The target was an HPr-family phosphocarrier protein from Atopobium.

Target sequence: MVSQTVTLSNSHGLHIGPATTFANGLSQFPCTVEVIAQGKRIDAKSALGLMGVGITKGMEIEIICTGDREDEALAHALHLIESFN

Starting minibinder: SAIRQLIREQKRAARSEGLSVEEFEEEEEEEEADIDFSGMSDADVMRRLARRFEESRRRQLAAHPGDAELARAYRRLQRIMLREFLRIDREQQ

Folding the sequences together gives this model.
Amino acid sequence: MVSQTVTLSNSHGLHIGPATTFANGLSQFPCTVEVIAQGKRIDAKSALGLMGVGITKGMEIEIICTGDREDEALAHALHLIESFN
Amino acid sequence: SAIRQLIREQKRAARSEGLSVEEFEEEEEEEEADIDFSGMSDADVMRRLARRFEESRRRQLAAHPGDAELARAYRRLQRIMLREFLRIDREQQ
Repeated sequence: MVSQTVTLSNSHGLHIGPATTFANGLSQFPCTVEVIAQGKRIDAKSALGLMGVGITKGMEIEIICTGDREDEALAHALHLIESFN
Repeated sequence: SAIRQLIREQKRAARSEGLSVEEFEEEEEEEEADIDFSGMSDADVMRRLARRFEESRRRQLAAHPGDAELARAYRRLQRIMLREFLRIDREQQ
């Protein structure tokens, strides 16, 4: 299991566009990928789950990757978050 | 309105995927009774529908572990909802 906390700085947060890009990008990995936001644990491979929690600009989230290729998945998740900024 | 269209499309897509329409209709009606949708923006409605979808998916898959047909149906419904949400989001902005 690996994890890291990041702050989302893009102006509209994880609305439908970025949420879809994030979920699709992480779906290529066999490990479990989760996001903790506002005390809720969300499947990061679910675009609708990410969108539904209401992740907004300036919000701190924790990305947790567990299983096969977990290090690669975390690195990719962080890359995607930075690309939204 | 775009809100009513979204609700109708979600129900139609759930039926076409073989998901329990009763489960979605009950939850949607319950929310409507508790909250007046007439004052919500399209973005707020989309976010609420996404939340209800994810809650339904998690509950149903937990209740029916290993049901691959159910999992596939939810993935197909997710794709349909995402397509409509992206279309409406572009029209607003």

All structures and outcomes here were computed rather than measured, with each swap judged by how a structure prediction model rated the interface.

The first mutant carried Q78G, in helix 4 of the binder, where Gln78 had hydrogen-bonded to the target's Ser46 and rested against its Leu48. Predicted affinity was essentially unchanged, and the starting design remained the incumbent, the best design so far. Glycine lost the hydrogen bond and only grazed Leu48, suggesting that these contacts had contributed little overall.

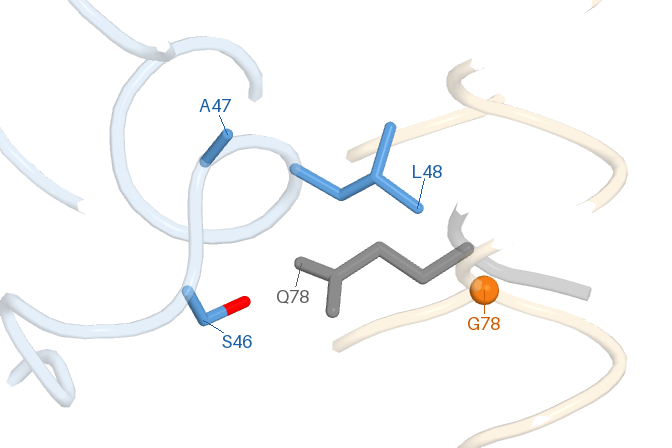
Q78G near target Ser46, Ala47 and Leu48, with the old side chain in gray, the new one in orange and target residues in blue. Dashes in these pictures mark polar contacts in a single prediction; a bond that most other predictions lack is treated as absent in the text.

In helix 3, R51S replaced an arginine that lay against the target's Gly52. By the model, this mutant was about as likely to bind as the incumbent, and it was not kept. Ser51 still met Gly52, and the binder's Glu54 gained a contact with target Leu48. Neither arginine's length nor its charge seemed necessary here.

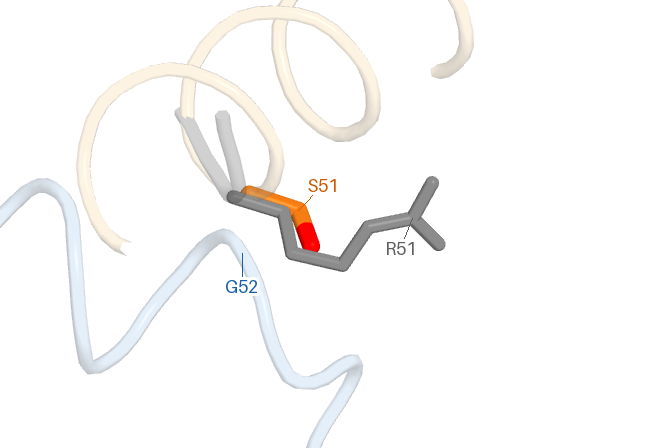
R51S beside target Gly52.

A50S added a hydroxyl to the binder's Ala50, a helix 3 residue nestled against target Leu48 and Met51. The swap made no real difference to predicted affinity, so the incumbent stayed. Serine preserved both contacts, probably because it takes up little more room than alanine.

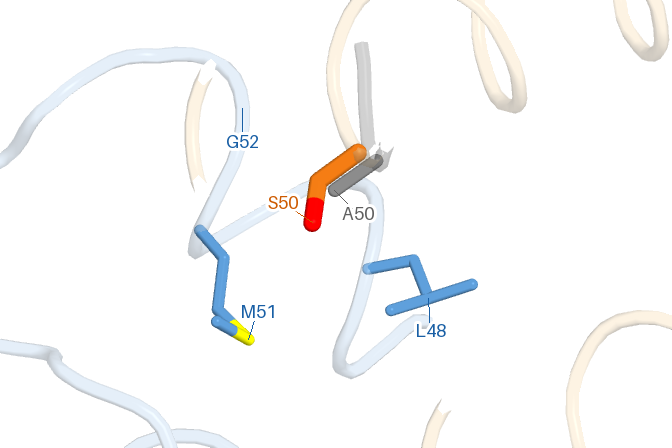
A50S with target Leu48, Met51 and Gly52.

A50Y put an aromatic ring at the same position, in place of the methyl group that touched target Leu48 and Met51. This mutant was far less likely to bind, by the model, which could not place it on the target with confidence. Since serine had been tolerated, the likeliest explanation was that tyrosine was too large for the space.

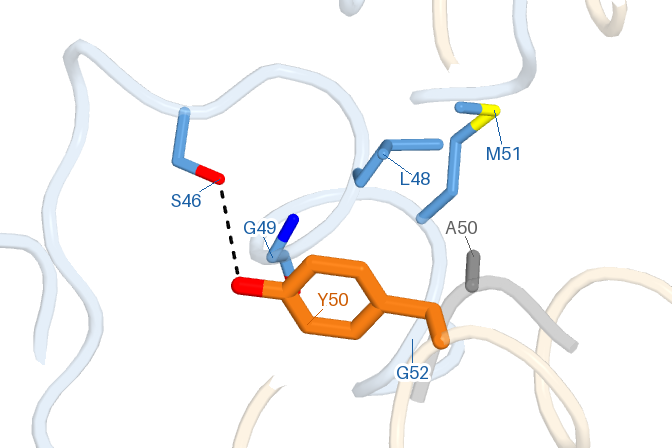
A50Y among target Ser46, Leu48, Gly49, Met51 and Gly52.

F85E changed the binder's Phe85, whose ring projected from helix 4 onto target Ile16, Leu48 and Met51. Predicted affinity fell sharply, and no reliable bound arrangement emerged. Glutamate presumably suited this nonpolar patch poorly: burying a carboxylate means stripping away its water, and these side chains offered nothing in return.

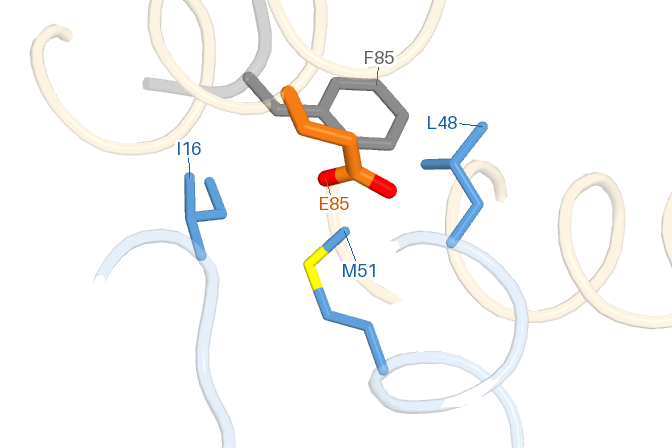
F85E facing target Ile16, Leu48 and Met51.

With F85W, the phenylalanine covering target Ile16, Leu48 and Met51 became tryptophan. The model rated the mutant less likely to bind than the incumbent, though the loss was smaller than with glutamate. Its placement was again uncertain. Aromatic character alone was apparently insufficient, and the patch may have fitted the size and shape of a phenyl ring more closely.

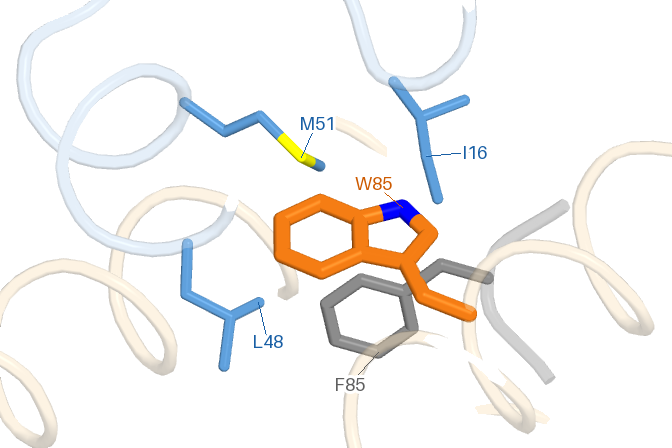
F85W with target Ile16, Leu48 and Met51.

The swap F53P replaced a helix 3 phenylalanine that leaned on target Leu48. The result was a much lower predicted affinity, with no trustworthy complex from which to read contacts. Proline lacks the backbone hydrogen that a helix uses for bonding, so it may have distorted helix 3 as well as removing the ring. This mutant could not separate the two effects.

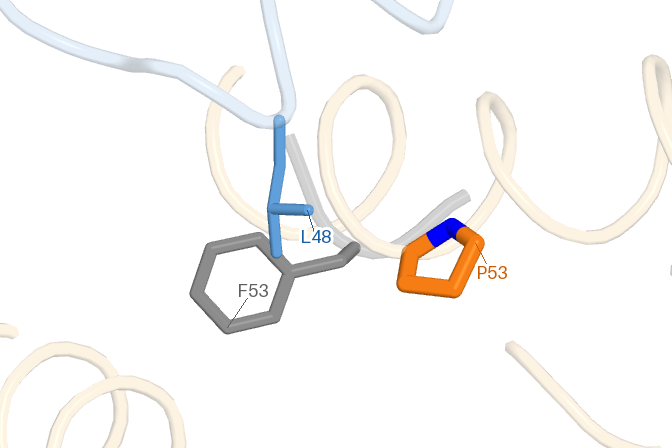
F53P near target Leu48, with the mutant overlaid on the earlier design's pose.

R58Q neutralized a helix 3 arginine that only brushed the target's Arg41. Predicted affinity rose, and the mutant became the incumbent. Gln58 made just a glancing contact with target Asp43, so new packing hardly explained the gain. Removing a positive charge near Arg41 may have eased some repulsion at the edge of the interface.

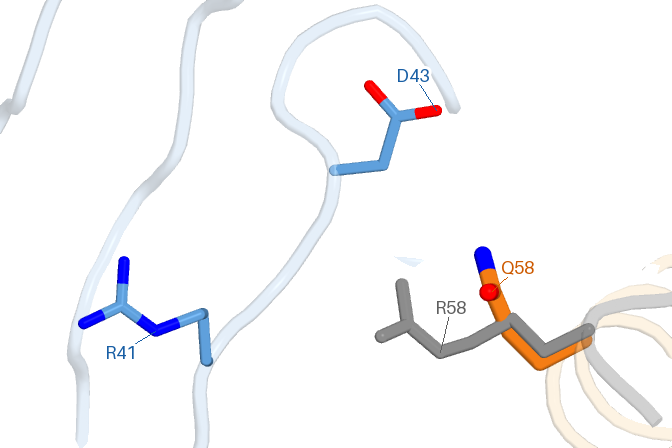
R58Q near target Arg41 and Asp43.

On that background, Q10A changed a glutamine in the binder's helix 1 that had no consistent contact with the target. By the model, the mutant was more likely to bind, and it took over as the incumbent, carrying both swaps. Ala10 made no lasting contact either, so the interface did not explain the result. Alanine's preference for helices might have helped the binder's own fold.

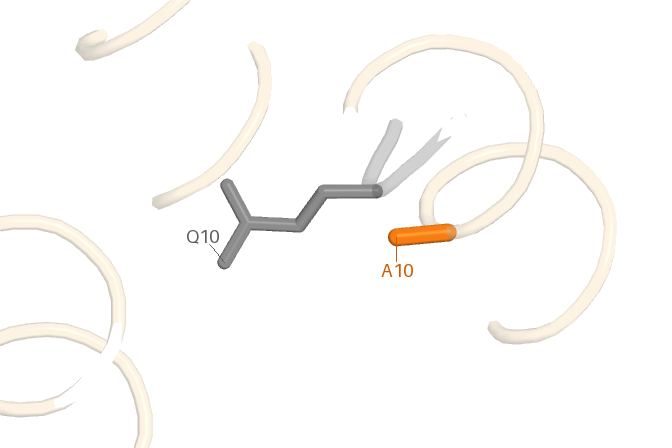
Q10A, with no target residue close enough to be drawn.

L86H exchanged a helix 4 leucine that sat against target Ile16. Predicted affinity was higher, and L86H joined R58Q and Q10A in the incumbent. His86 retained the Ile16 contact and also reached target Thr20, both touching it and forming a hydrogen bond, while the binder's Leu82 lost a contact with Ile16. Histidine plausibly suited this border between nonpolar and polar surface because it offers a flat ring together with hydrogen-bonding nitrogens.

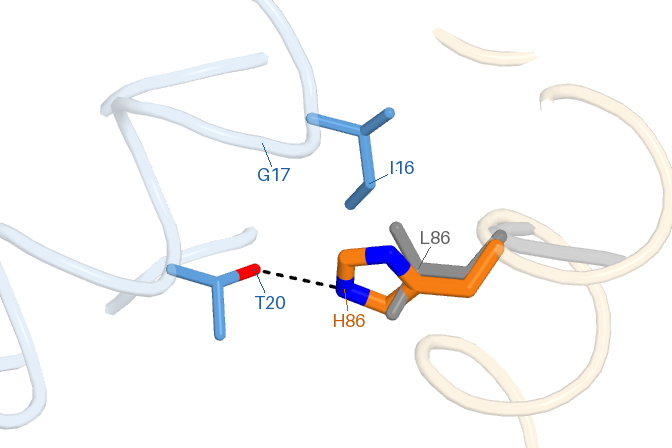
L86H beside target Ile16, Gly17 and Thr20.

A50Q returned to the binder's Ala50, which in this incumbent rested on target Leu48. The model judged binding far less likely. Gln50 touched target Leu48 and Met51, but the binder's Phe85 and Asp89 lost target Ile16, and its His86 lost the hydrogen bond to target Thr20. Binder Arg51 also came close to the like-charged target Lys40. As with tyrosine, extra bulk probably pushed the partners out of alignment.

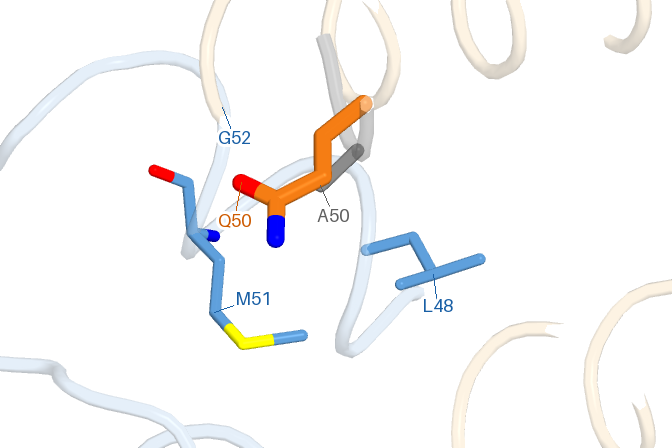
A50Q with target Leu48, Met51 and Gly52.

In M81R, arginine took the place of a helix 4 methionine that contacted target Leu48. Predicted affinity dropped below the incumbent's. Arg81 scarcely reached the leucine, suggesting that a long side chain with a charged tip could not stand in for methionine's nonpolar surface.

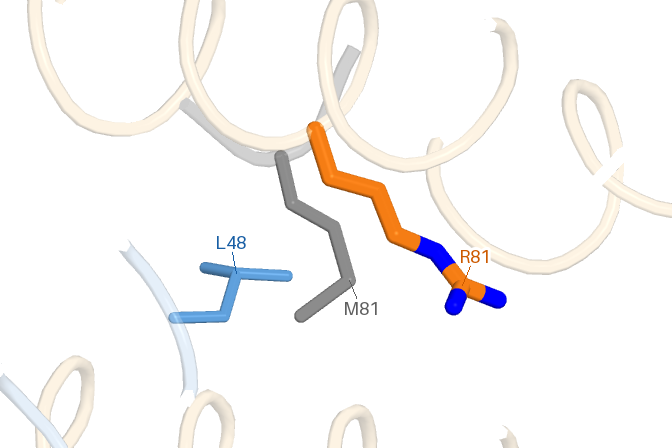
M81R next to target Leu48.

R47Q altered the binder's Arg47, which extended from helix 3 over target Gly52. The modelled likelihood of binding held steady, and the swap was not carried forward. Gln47 kept the Gly52 contact and added one with target Gly54. A positive charge therefore appeared dispensable here, and the extra contact brought no evident benefit.

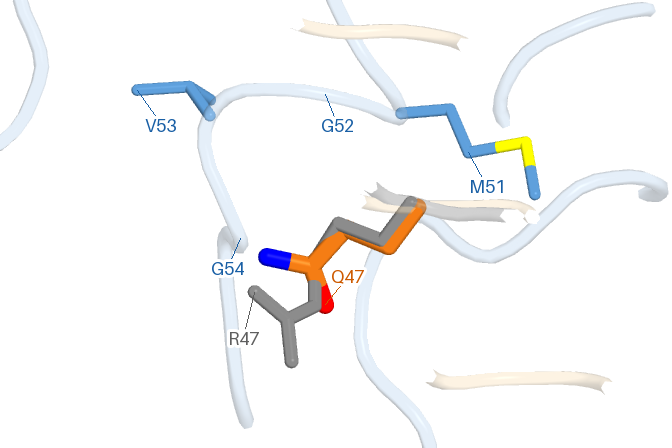
R47Q alongside target Met51, Gly52, Val53 and Gly54.

R57H replaced the helix 3 arginine that formed a salt bridge with target Asp43. This mutant had a far lower predicted affinity. His57 made no persistent contact with the target, and the binder's Glu54 no longer sat near Asp43. Histidine, shorter and mostly uncharged, probably could not sustain the bridge, and any relief from separating the two acids did not make up for it.

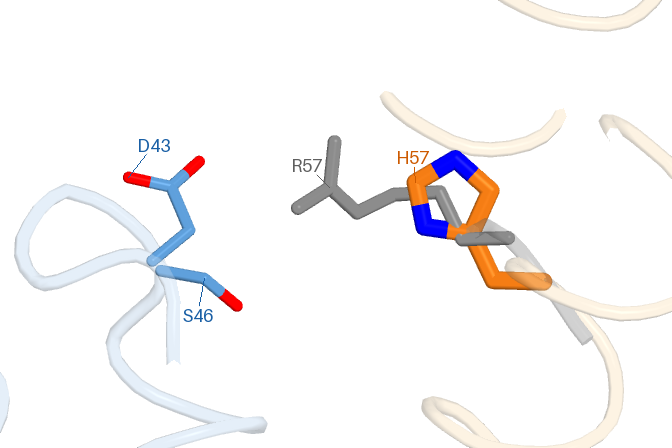
R57H near target Asp43 and Ser46.

E54S shortened the binder's Glu54, a helix 3 residue that hydrogen-bonded to target Ser46, lay against Gly49 and sat near the like-charged Asp43. Binding became less likely, by the model. Ser54 only skimmed target Leu48 and Gly49, and binder Arg47 lost its contact with target Gly52. Glutamate's reach and hydrogen bond seemed to be worth more than any repulsion it incurred.

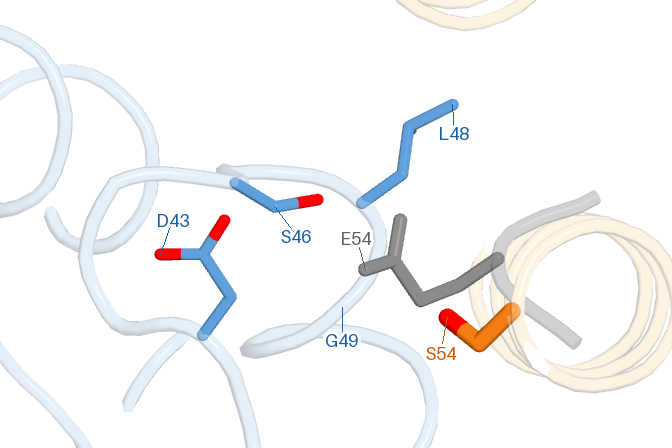
E54S with target Asp43, Ser46, Leu48 and Gly49.

E54K reversed the charge of the same glutamate, with its bond to target Ser46 and its place beside Gly49 and Asp43. Predicted affinity was much lower, and the model found no convincing way to seat the binder. Lysine might in principle have paired with Asp43, but it cannot accept a hydrogen bond from Ser46, and it may have been repelled by the binder's neighboring arginines.

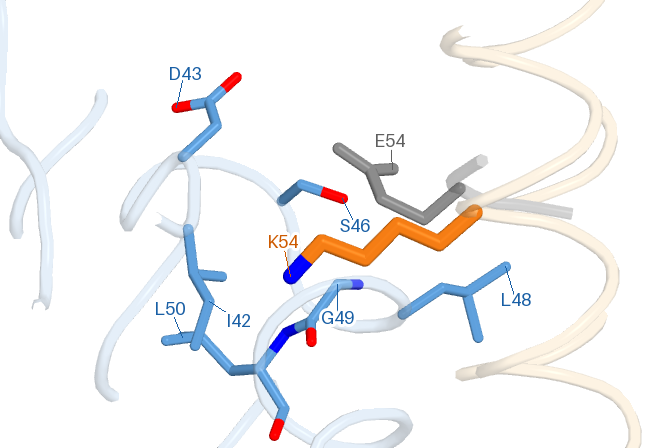
E54K near target Asp43, Ser46 and Gly49, with the mutant overlaid on the earlier design's pose.

R47S put serine in place of the binder arginine that covered target Gly52. By the model, the mutant was far less likely to bind. Ser47 hydrogen-bonded to the backbone of target Met51 and binder Met46 met target Ile16, but binder Glu54 drew away from target Asp43, Ser46 and Gly49. Since glutamine had been tolerated, the likely cause was serine's shortness, which may have shifted the binder at Glu54's expense.

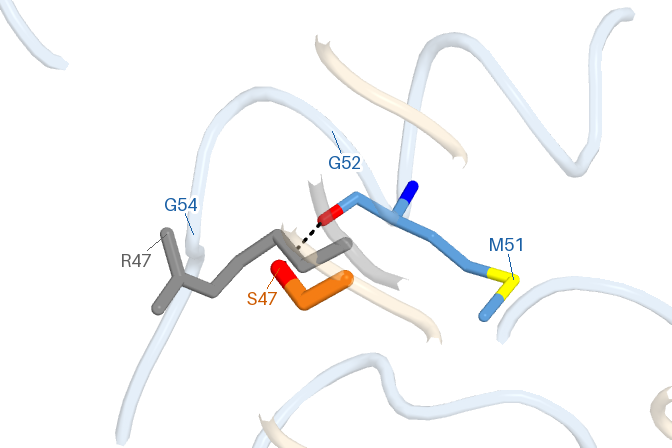
R47S beside target Met51, Gly52 and Gly54.

The swap L82Y changed a helix 4 leucine tucked against target Ala47 and Leu48. A large fall in predicted affinity followed. Tyr82 held neither contact and made only a faint one with target Ile16, while binder Gln78 lost its contact with Leu48. The longer, rigid ring probably could not fit where leucine had.

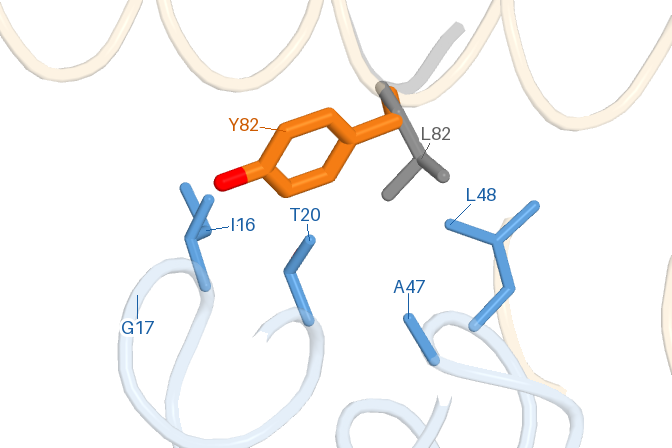
L82Y among target Ile16, Thr20, Ala47 and Leu48.

E54Q substituted an amide for the binder carboxylate that bonded to target Ser46, close to Gly49 and Asp43. Predicted affinity was lower than the incumbent's. Gln54 lacked the hydrogen bond and hardly met Gly49. Binder Gln78 gained packing against Ser46, but binder Arg47 lost target Gly52 and binder Arg57 lost its salt bridge to Asp43. Together with serine and lysine, this similarly sized replacement suggested that the carboxylate itself mattered.

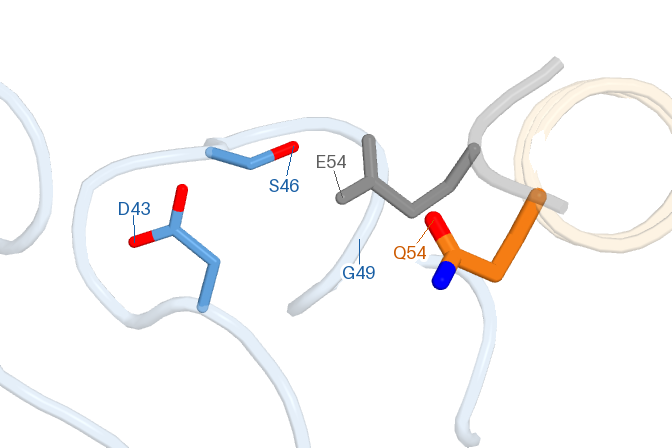
E54Q with target Asp43, Ser46 and Gly49.

The best design overall combined Q10A, R58Q and L86H. Its predicted affinity was far higher than the starting design's, and its interface was modelled with confidence.

Final sequence: SAIRQLIREAKRAARSEGLSVEEFEEEEEEEEADIDFSGMSDADVMRRLARRFEESRQRQLAAHPGDAELARAYRRLQRIMLREFHRIDREQQ

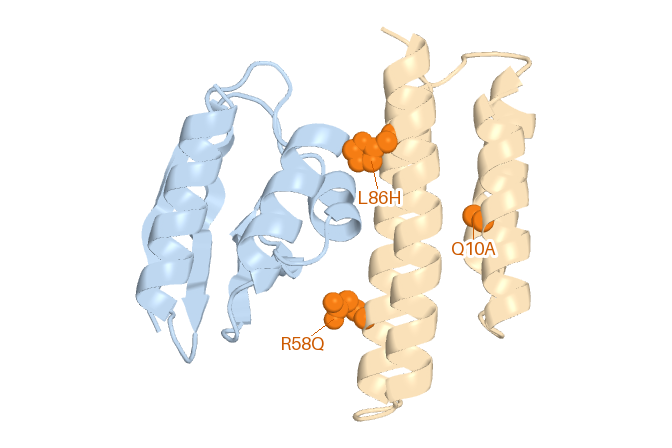
The whole final complex, with the target in pale blue, the binder in pale orange and the side chains changed by Q10A, R58Q and L86H as orange spheres.

Against this target, the predictions favored a closely fitted nonpolar surface on binder helices 3 and 4. The binder's Ala50, Phe53, Met81, Leu82 and Phe85 surrounded target Leu48, with Phe85 also covering target Ile16 and Met51. Position 50 needed a small side chain, alanine or serine, while the other four did best with their original hydrophobic residues.

Around that core, the model preferred three polar pairings: binder Glu54 with target Ser46, binder Arg57 with target Asp43, and binder His86 with target Thr20. Binder position 47 appeared to need length more than charge, glutamine was favored over arginine at 58, and alanine helped at 10 without contacting the target. Positions 51 and 78 each tolerated the smaller residue tried.

The predictions argued against extra bulk at binder positions 50, 82 and 85, the charged residues tried at 81 and 85, proline at 53, a side chain as short as serine at 47, and giving up either the carboxylate at 54 or the salt bridge at 57.